# Nanobody variants against a putative phage metallopeptidase domain-containing protein

The target, a putative phage metallopeptidase domain-containing protein: MRVRSVAKRVKFEFESAEDVKERIHEIVNKLDLGHVDVINVYCVRSTGSGARAYARIWGLSKIFQFAAGFKPTYVIEVLSHYYDKLSEEEKIKVLIHELMHIPKTFSGALKPHSGKHHRINSREVNKLFQQYMEVDL

The starting nanobody, numbered sequentially along its chain: EVQLVESGGGLVQPGRSLTLSCAASGFDFGDSLLGWYRQAPGKQRELVAAIWFEKTYYADSVKGRFTISRDNAKNSIYLQMNSLRPEDTALYYCARFVDLGGGSYKIYWGQGTQVTVSS

The predicted pose of the binder on its target:
């Protein structure tokens, strides 16, 4: 459950995160995530979010795609206060976790942490991280 | 309470430019899908431009002439309208989209600001 920011707190702001975008491209390549259309994955760094997380992913809902004429699009947000303090290994694991929410259809929908035919947890993230570390580029 | 307040409309000659502004309050601005619609006399309201985070959309009739932008610090979006034509004459509305789930959505509207392009 996501907590929205409280009006009396720091205002939610974001800027492009090129470092995150470069890392996302590297992870997608090393893990061969062919379903991830990286051109339609945007990466931002935020301050003032009400969330208590290192990162989160936004998917543009199908109804918004229809109503506003957008294609399927995702935004990976790193929460600067929490994310920037992480080691490089931890950052990669966080980003792998967010990418696991993107379904094979790349539809703008998000997979939940548990579903009928999948699971997103630390064990699965660590498995992909080991795979990432084994790929020599 | 959700509020969207447009400004910047006016009467201009063809080929000139205008900038519309929309000040927003009462919701989480930074993650909202926001946009501009317009309604010409006797016509239905149509989407002109939209923005979500850094991603933008434009109607074909305004591509290359209009630019939507946002300023999160000011809780505002803007519509820069260049090379204006008489067919751009309309009441322009700021809009906020809300996904209600189940395949439905709601749009919150401002009061509108009139743009008239005439000799």
């Amino acid at each position: 459950m996501r907590v929205r920011s409280v009006a009396k707190r720091v205002k939610f702001e974001f800027e492009s995160a090129e470092d995150v975008k470069e890392r996302i491209h590297e992870i997608v390549n090393k893990l061969d995530l062919g379903h991830v259309d990286v051109i339609n994955v945007y990466c931002v760094r935020s301050t003032g979010s009400g969330a208590r997380a290192y990162a989160r992913i936004w998917g543009l809902s199908k109804i918004f795609q229809f109503a506003a004429g957008f294609k399927p699009t995702y935004v990976i947000e790193v929460l600067s206060h929490y994310y920037d303090k992480l080691s490089e290994e931890e950052k990669i694991k966080v980003l792998i976790h967010e990418l696991m929410h993107i379904p094979k259809t790349f539809s703008g929908a998000l997979k939940p942490h548990s579903g009928k035919h999948h699971r997103i947890n630390s064990r699965e993230v660590n498995k992909l991280f080991q795979q990432y570390m084994e790929v020599d580029l | 309470e959700v509020q969207l307040v447009e400004s910047g409309g006016g009467l201009v000659q063809p080929g000139r430019s205008l900038t519309l502004s929309c000040a927003a309050s009462g919701f989480d601005f930074g993650d909202s899908l926001l946009g501009w619609y317009r309604q010409a006399p006797g016509k239905q309201r149509e989407l002109v431009a939209a923005i979500w985070f850094e991603k933008t959309y434009y109607a074909d009739s305004v591509k290359g002439r209009f630019t939507i932008s946002r300023d999160n610090a000011k809780n505002s979006i803007y519509l820069q309208m260049n090379s204006l034509r008489p067919e751009d004459t309309a009441l322009y509305y700021c809009a906020r989209f809300v996904d209600l789930g189940g395949g439905s959505y709601k749009i919150y509207w401002g009061q509108g600001t009139q743009v008239t392009v005439s000799s």

All structures and outcomes described here were computed, and none was measured experimentally.

## 1. Tyrosine in place of Gly30

Gly30, in the binder's CDR1, only grazed the target's Phe12 and Phe14. Once tyrosine was introduced, the predicted interaction remained about the same, and the starting design stayed as the template. The ring packed against the target's Phe12, Phe14 and Trp58 and hydrogen-bonded to Arg56, but binder Phe53 lost contact with target Phe12, perhaps offsetting those additions.

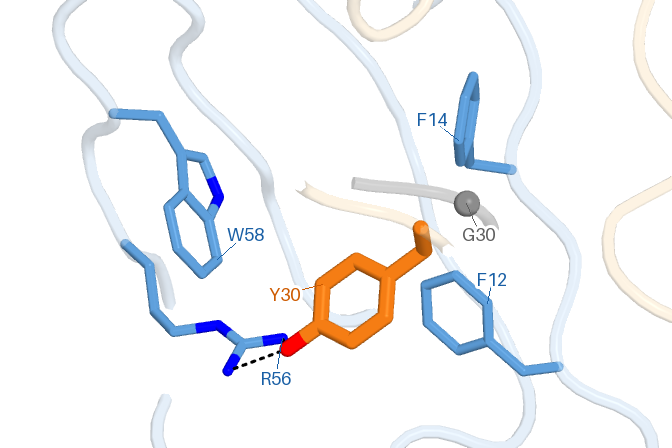
Tyrosine (orange) in place of Gly30 (gray), with the target's Phe12, Phe14, Arg56 and Trp58 in blue. These views use one predicted model apiece and draw its polar contacts as dashes; some don't hold up in repeat predictions, and the text doesn't count them.

## 2. Leucine in place of Gly30

Relative to the template, leucine in place of the same lightly engaged glycine made the predicted interaction neither stronger nor weaker. It rested on the target's Phe12 and Phe14, and again binder Phe53 gave up Phe12. Bulk here seemed to trade one contact for another.

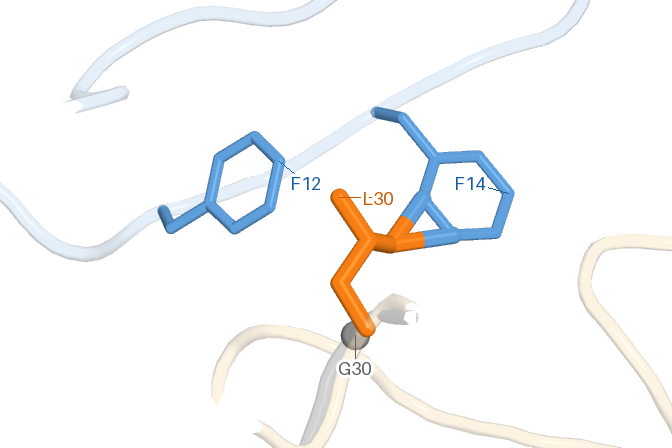
Leucine in place of Gly30, with the target's Phe12 and Phe14.

## 3. Methionine in place of Phe53

Phe53 of CDR2 sat among the target's Phe12, Phe14, Trp58 and Val75. Carrying methionine instead, the nanobody was predicted to bind far less readily. It could not be placed reliably on the target, but a flexible chain was presumably a poor substitute for a flat ring in this aromatic cluster.

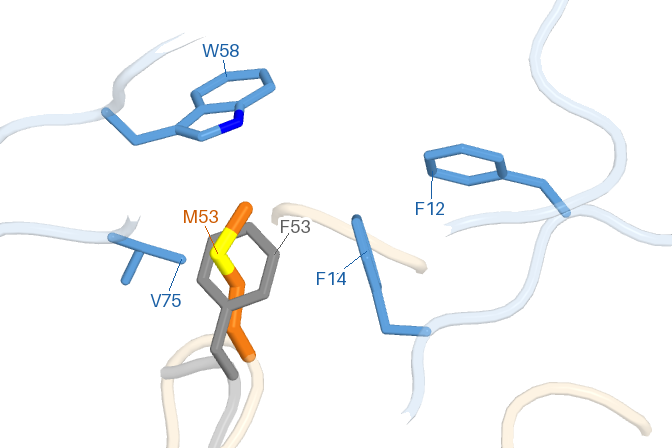
Methionine in place of Phe53, with the target's Phe12, Phe14, Trp58 and Val75.

## 4. Aspartate in place of Leu33

Leu33 of CDR1 lay against the target's Phe64 and Phe70. For the aspartate variant, predicted binding deteriorated sharply, leaving no trustworthy model of the complex. The likely cause was the cost of burying a carboxylate between two nonpolar rings.

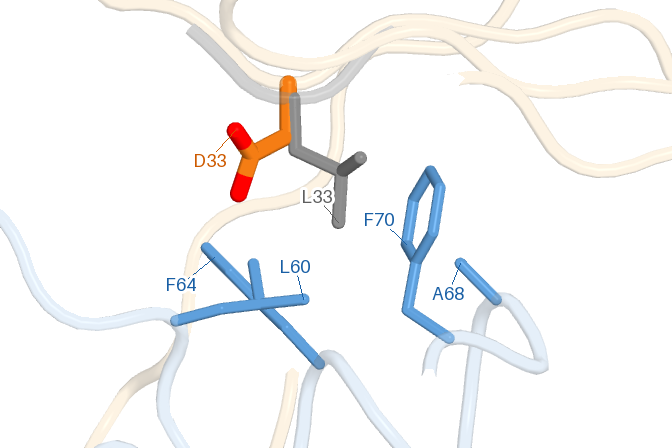
Aspartate in place of Leu33, overlaid on the template's pose, with the target's Leu60, Phe64, Ala68 and Phe70.

## 5. Serine in place of Val98

Val98 of CDR3 made only glancing contact with the target's Phe64. With serine introduced, the modelled interaction persisted essentially unaltered. Serine was just as marginal to Phe64, suggesting that neither side chain contributed much to the interface.

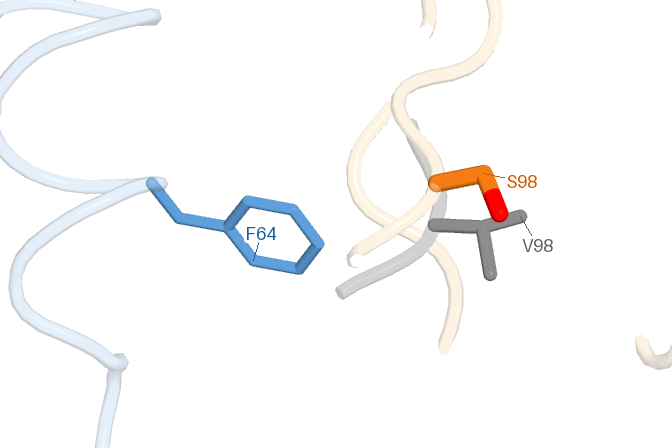
Serine in place of Val98, with the target's Phe64.

## 6. Phenylalanine in place of Asp99

Asp99 of CDR3 hydrogen-bonded to the target's Ser61 and leaned on Phe64. Compared with the template, phenylalanine made the predicted interaction much weaker. No dependable binding geometry emerged, though the ring's inability to replace the bond to Ser61 may have contributed.

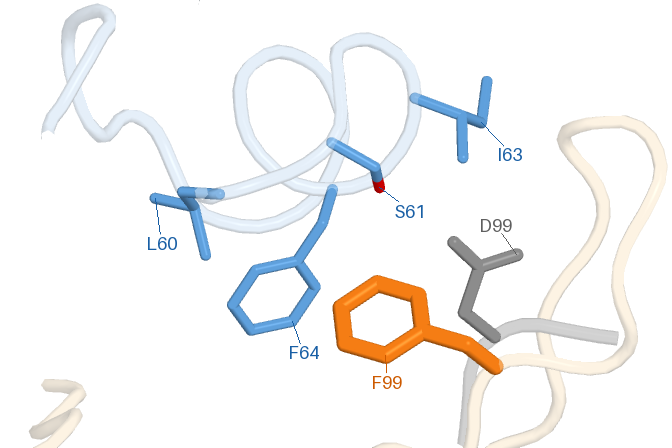
Phenylalanine in place of Asp99, with the target's Leu60, Ser61, Ile63 and Phe64.

## 7. Alanine in place of Lys55

Lys55 of CDR2 lay along the target's Tyr42 and Phe70. With alanine there, the nanobody was predicted to bind far more readily, and this variant became the template.

Alanine kept both contacts. Elsewhere, binder Phe53 exchanged target Phe12 for Val44, and binder Asn72 hydrogen-bonded to the backbone of target Phe14, which binder Arg70 no longer touched. Removing a long, charged side chain from an aromatic surface probably let the loop settle more comfortably.

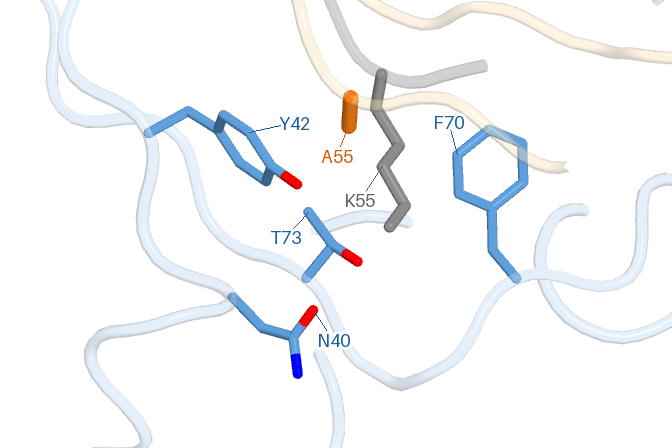
Alanine in place of Lys55, with the target's Asn40, Tyr42, Phe70 and Thr73.

## 8. Methionine in place of Phe97

Phe97 of CDR3 covered Phe64, Ala67 and Ala68 on a target helix. For the methionine variant, computed binding deteriorated. Methionine reached Phe64 and Ala67 but missed Ala68, and the backbone of binder Ala73 lost a hydrogen bond to target Lys11. The broader ring apparently fitted this helical face better.

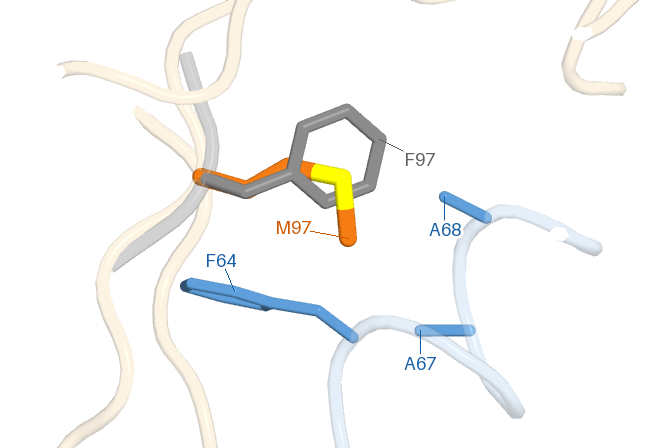
Methionine in place of Phe97, with the target's Phe64, Ala67 and Ala68.

## 9. Phenylalanine in place of Asp99, alongside Ala55

In the Ala55 template, Asp99 bonded to the target's Ser61 and touched both Ile63 and Phe64. Once phenylalanine was introduced, the predicted interaction weakened, though less severely than on the starting design. The ring retained both packing partners but lost the hydrogen bond, supporting the idea that this polar contact mattered.

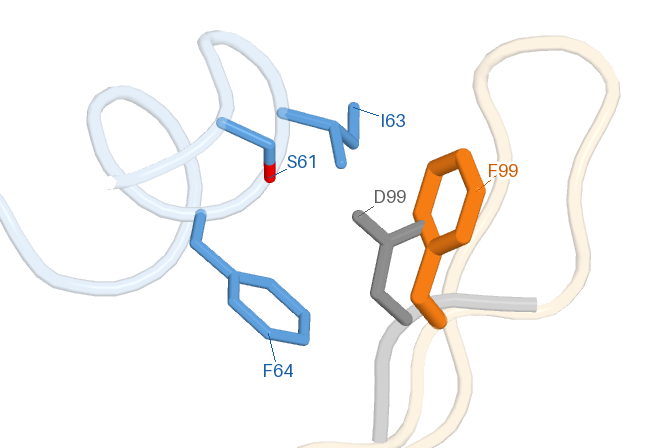
Phenylalanine in place of Asp99, with the target's Ser61, Ile63 and Phe64.

## 10. Tyrosine in place of Gly103

Gly103 of CDR3 just brushed the target's Ile63. Relative to the template, tyrosine left the predicted interaction about as strong as before. Even this large ring scarcely reached Ile63, so it probably faced mostly solvent.

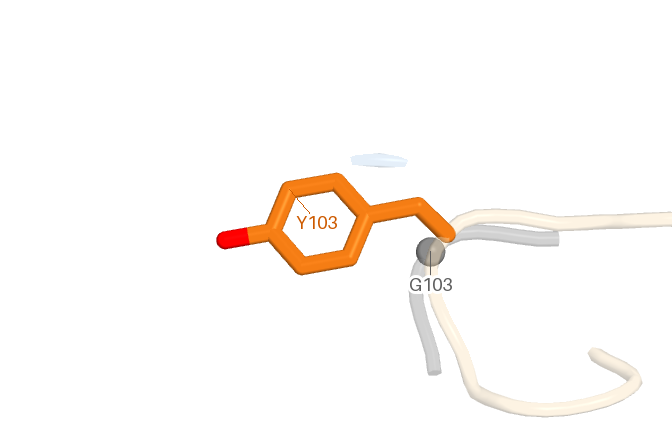
Tyrosine in place of Gly103, with no target residue near enough to be drawn.

## 11. Aspartate in place of Ile51

Ile51 of CDR2 had only marginal contact with the target's Phe70. Given aspartate there, the nanobody was expected to bind far less readily, and its position on the target became uncertain. Target contacts did not explain this. The isoleucine usually points into a nanobody's core, so a charge may have disturbed the support for CDR2.

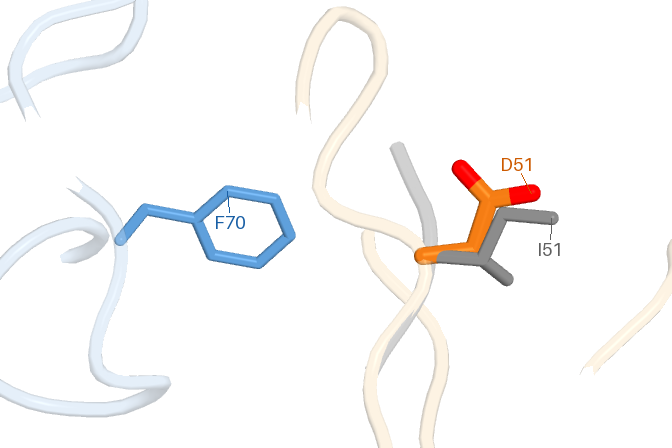
Aspartate in place of Ile51, overlaid on the template's pose, with the target's Phe70.

## 12. Tryptophan in place of Phe53

Binder Phe53 now nestled among the target's Phe14, Val44, Trp58 and Val75. For the tryptophan variant, predicted binding declined. The indole kept all these partners, but binder Asn72 lost its bond to the backbone of target Phe14. Together with the methionine result, this suggested a site sensitive to shape and size as well as hydrophobicity.

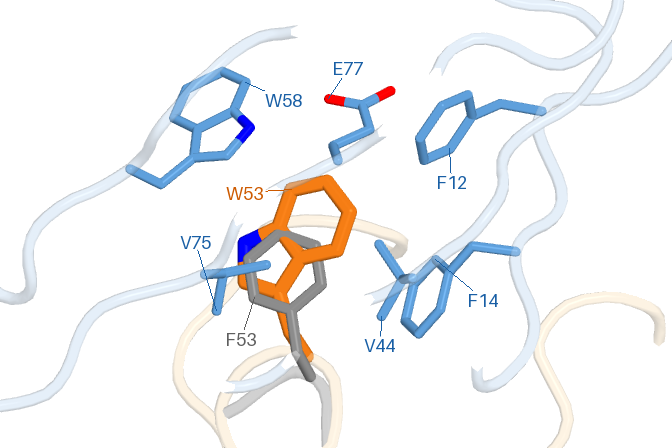
Tryptophan in place of Phe53, with target residues including Phe14, Val44, Trp58 and Val75.

## 13. Isoleucine in place of Glu54

Glu54 of CDR2 touched the target's Ser16 and hydrogen-bonded to its backbone. Once isoleucine was introduced, the predicted interaction strengthened, and the substitution joined Ala55 in the template.

Isoleucine packed across Phe14, Ser16, Tyr42 and Val44 on the target's strands. Binder Arg70 and Asn72 now rested against target Phe14, while binder Phe53 and Ala55 released target Val44 and Phe70, respectively. Covering this largely nonpolar patch seemingly outweighed losing the hydrogen bonds from Glu54 and Asn72.

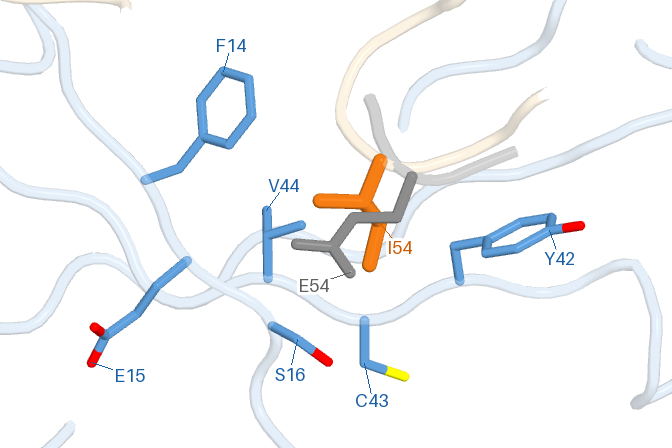
Isoleucine in place of Glu54, with target residues including Phe14, Ser16, Tyr42 and Val44.

## 14. Isoleucine in place of Leu33

In this template, binder Leu33 contacted the target's Phe64, Ala68 and Phe70. By comparison, isoleucine made the modelled interaction neither stronger nor weaker, and leucine stayed. The isomer packed against target Leu60 and Phe64, while binder Leu47 picked up target Phe70 amid other local rearrangements. Unlike aspartate, isoleucine presumably preserved the nonpolar character needed here.

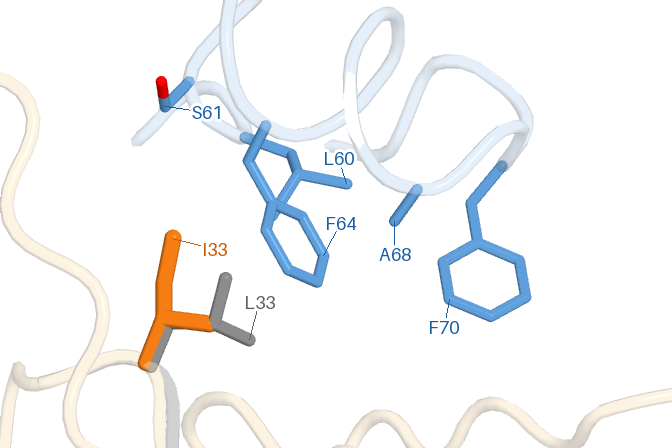
Isoleucine in place of Leu33, with target residues including Leu60, Phe64, Ala68 and Phe70.

## 15. Asparagine in place of Tyr57

Tyr57 of CDR2 lay over the target's Ala68, Gly69 and Phe70, where a helix gave way to a loop. With asparagine there, the nanobody was predicted to bind more readily, and this variant became the template. Asparagine still touched Phe70 and hydrogen-bonded to the backbone of Ala68 and Gly69. Helix ends often expose unpaired backbone groups, which a small amide probably satisfied better than the ring had.

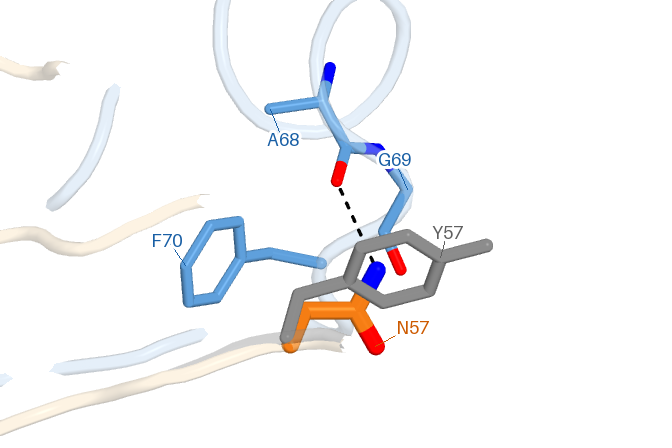
Asparagine in place of Tyr57, with the target's Ala68, Gly69 and Phe70.

## 16. Threonine in place of Asp31

Asp31 of CDR1 rested against the target's Trp58. For the threonine variant, predicted binding was essentially unchanged, so aspartate was retained. Threonine kept that contact and added target Phe12, but, as at position 30, reaching this ring brought no evident benefit.

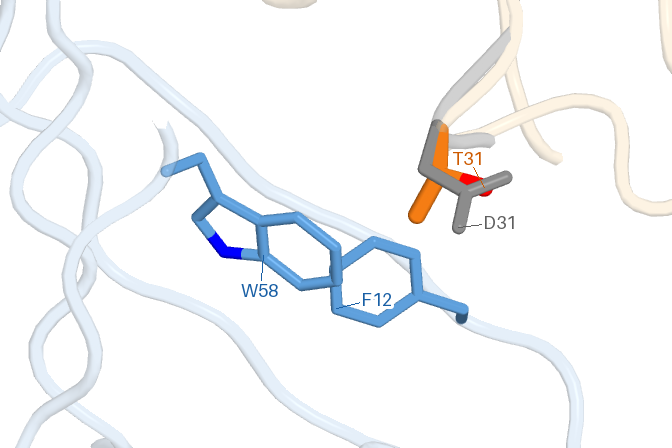
Threonine in place of Asp31, with the target's Phe12 and Trp58.

## What this target wants from a binder

The best design was variant 15, which combined Ile54, Ala55 and Asn57 and was predicted to bind far better than the start: EVQLVESGGGLVQPGRSLTLSCAASGFDFGDSLLGWYRQAPGKQRELVAAIWFIATNYADSVKGRFTISRDNAKNSIYLQMNSLRPEDTALYYCARFVDLGGGSYKIYWGQGTQVTVSS

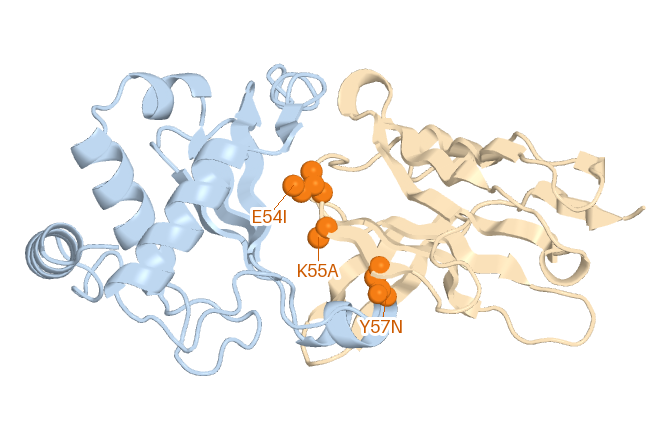
The final complex, with the target pale blue, the binder pale orange and side chains that differ from the start as orange spheres.

The predictions favored a largely hydrophobic interface with a few well-placed hydrogen bonds. Against the target's strands, they preferred phenylalanine at binder position 53, a branched nonpolar side chain at 54 and a small, uncharged one at 55. Binder Trp52 also packed broadly there, although it was never varied. Along the target's helix, they favored leucine or isoleucine at binder position 33 and phenylalanine at 97. Polar partners flanked that helix, with binder Asp99 bonding to target Ser61 and binder Asn57 to the backbone of target Ala68 and Gly69.

The predictions argued against aspartate at binder positions 33 and 51, methionine at 53 and 97, tryptophan at 53, lysine at 55 and phenylalanine at 99. The substitutions tried at 30, 31, 98 and 103 made little predicted difference, even where they added contacts.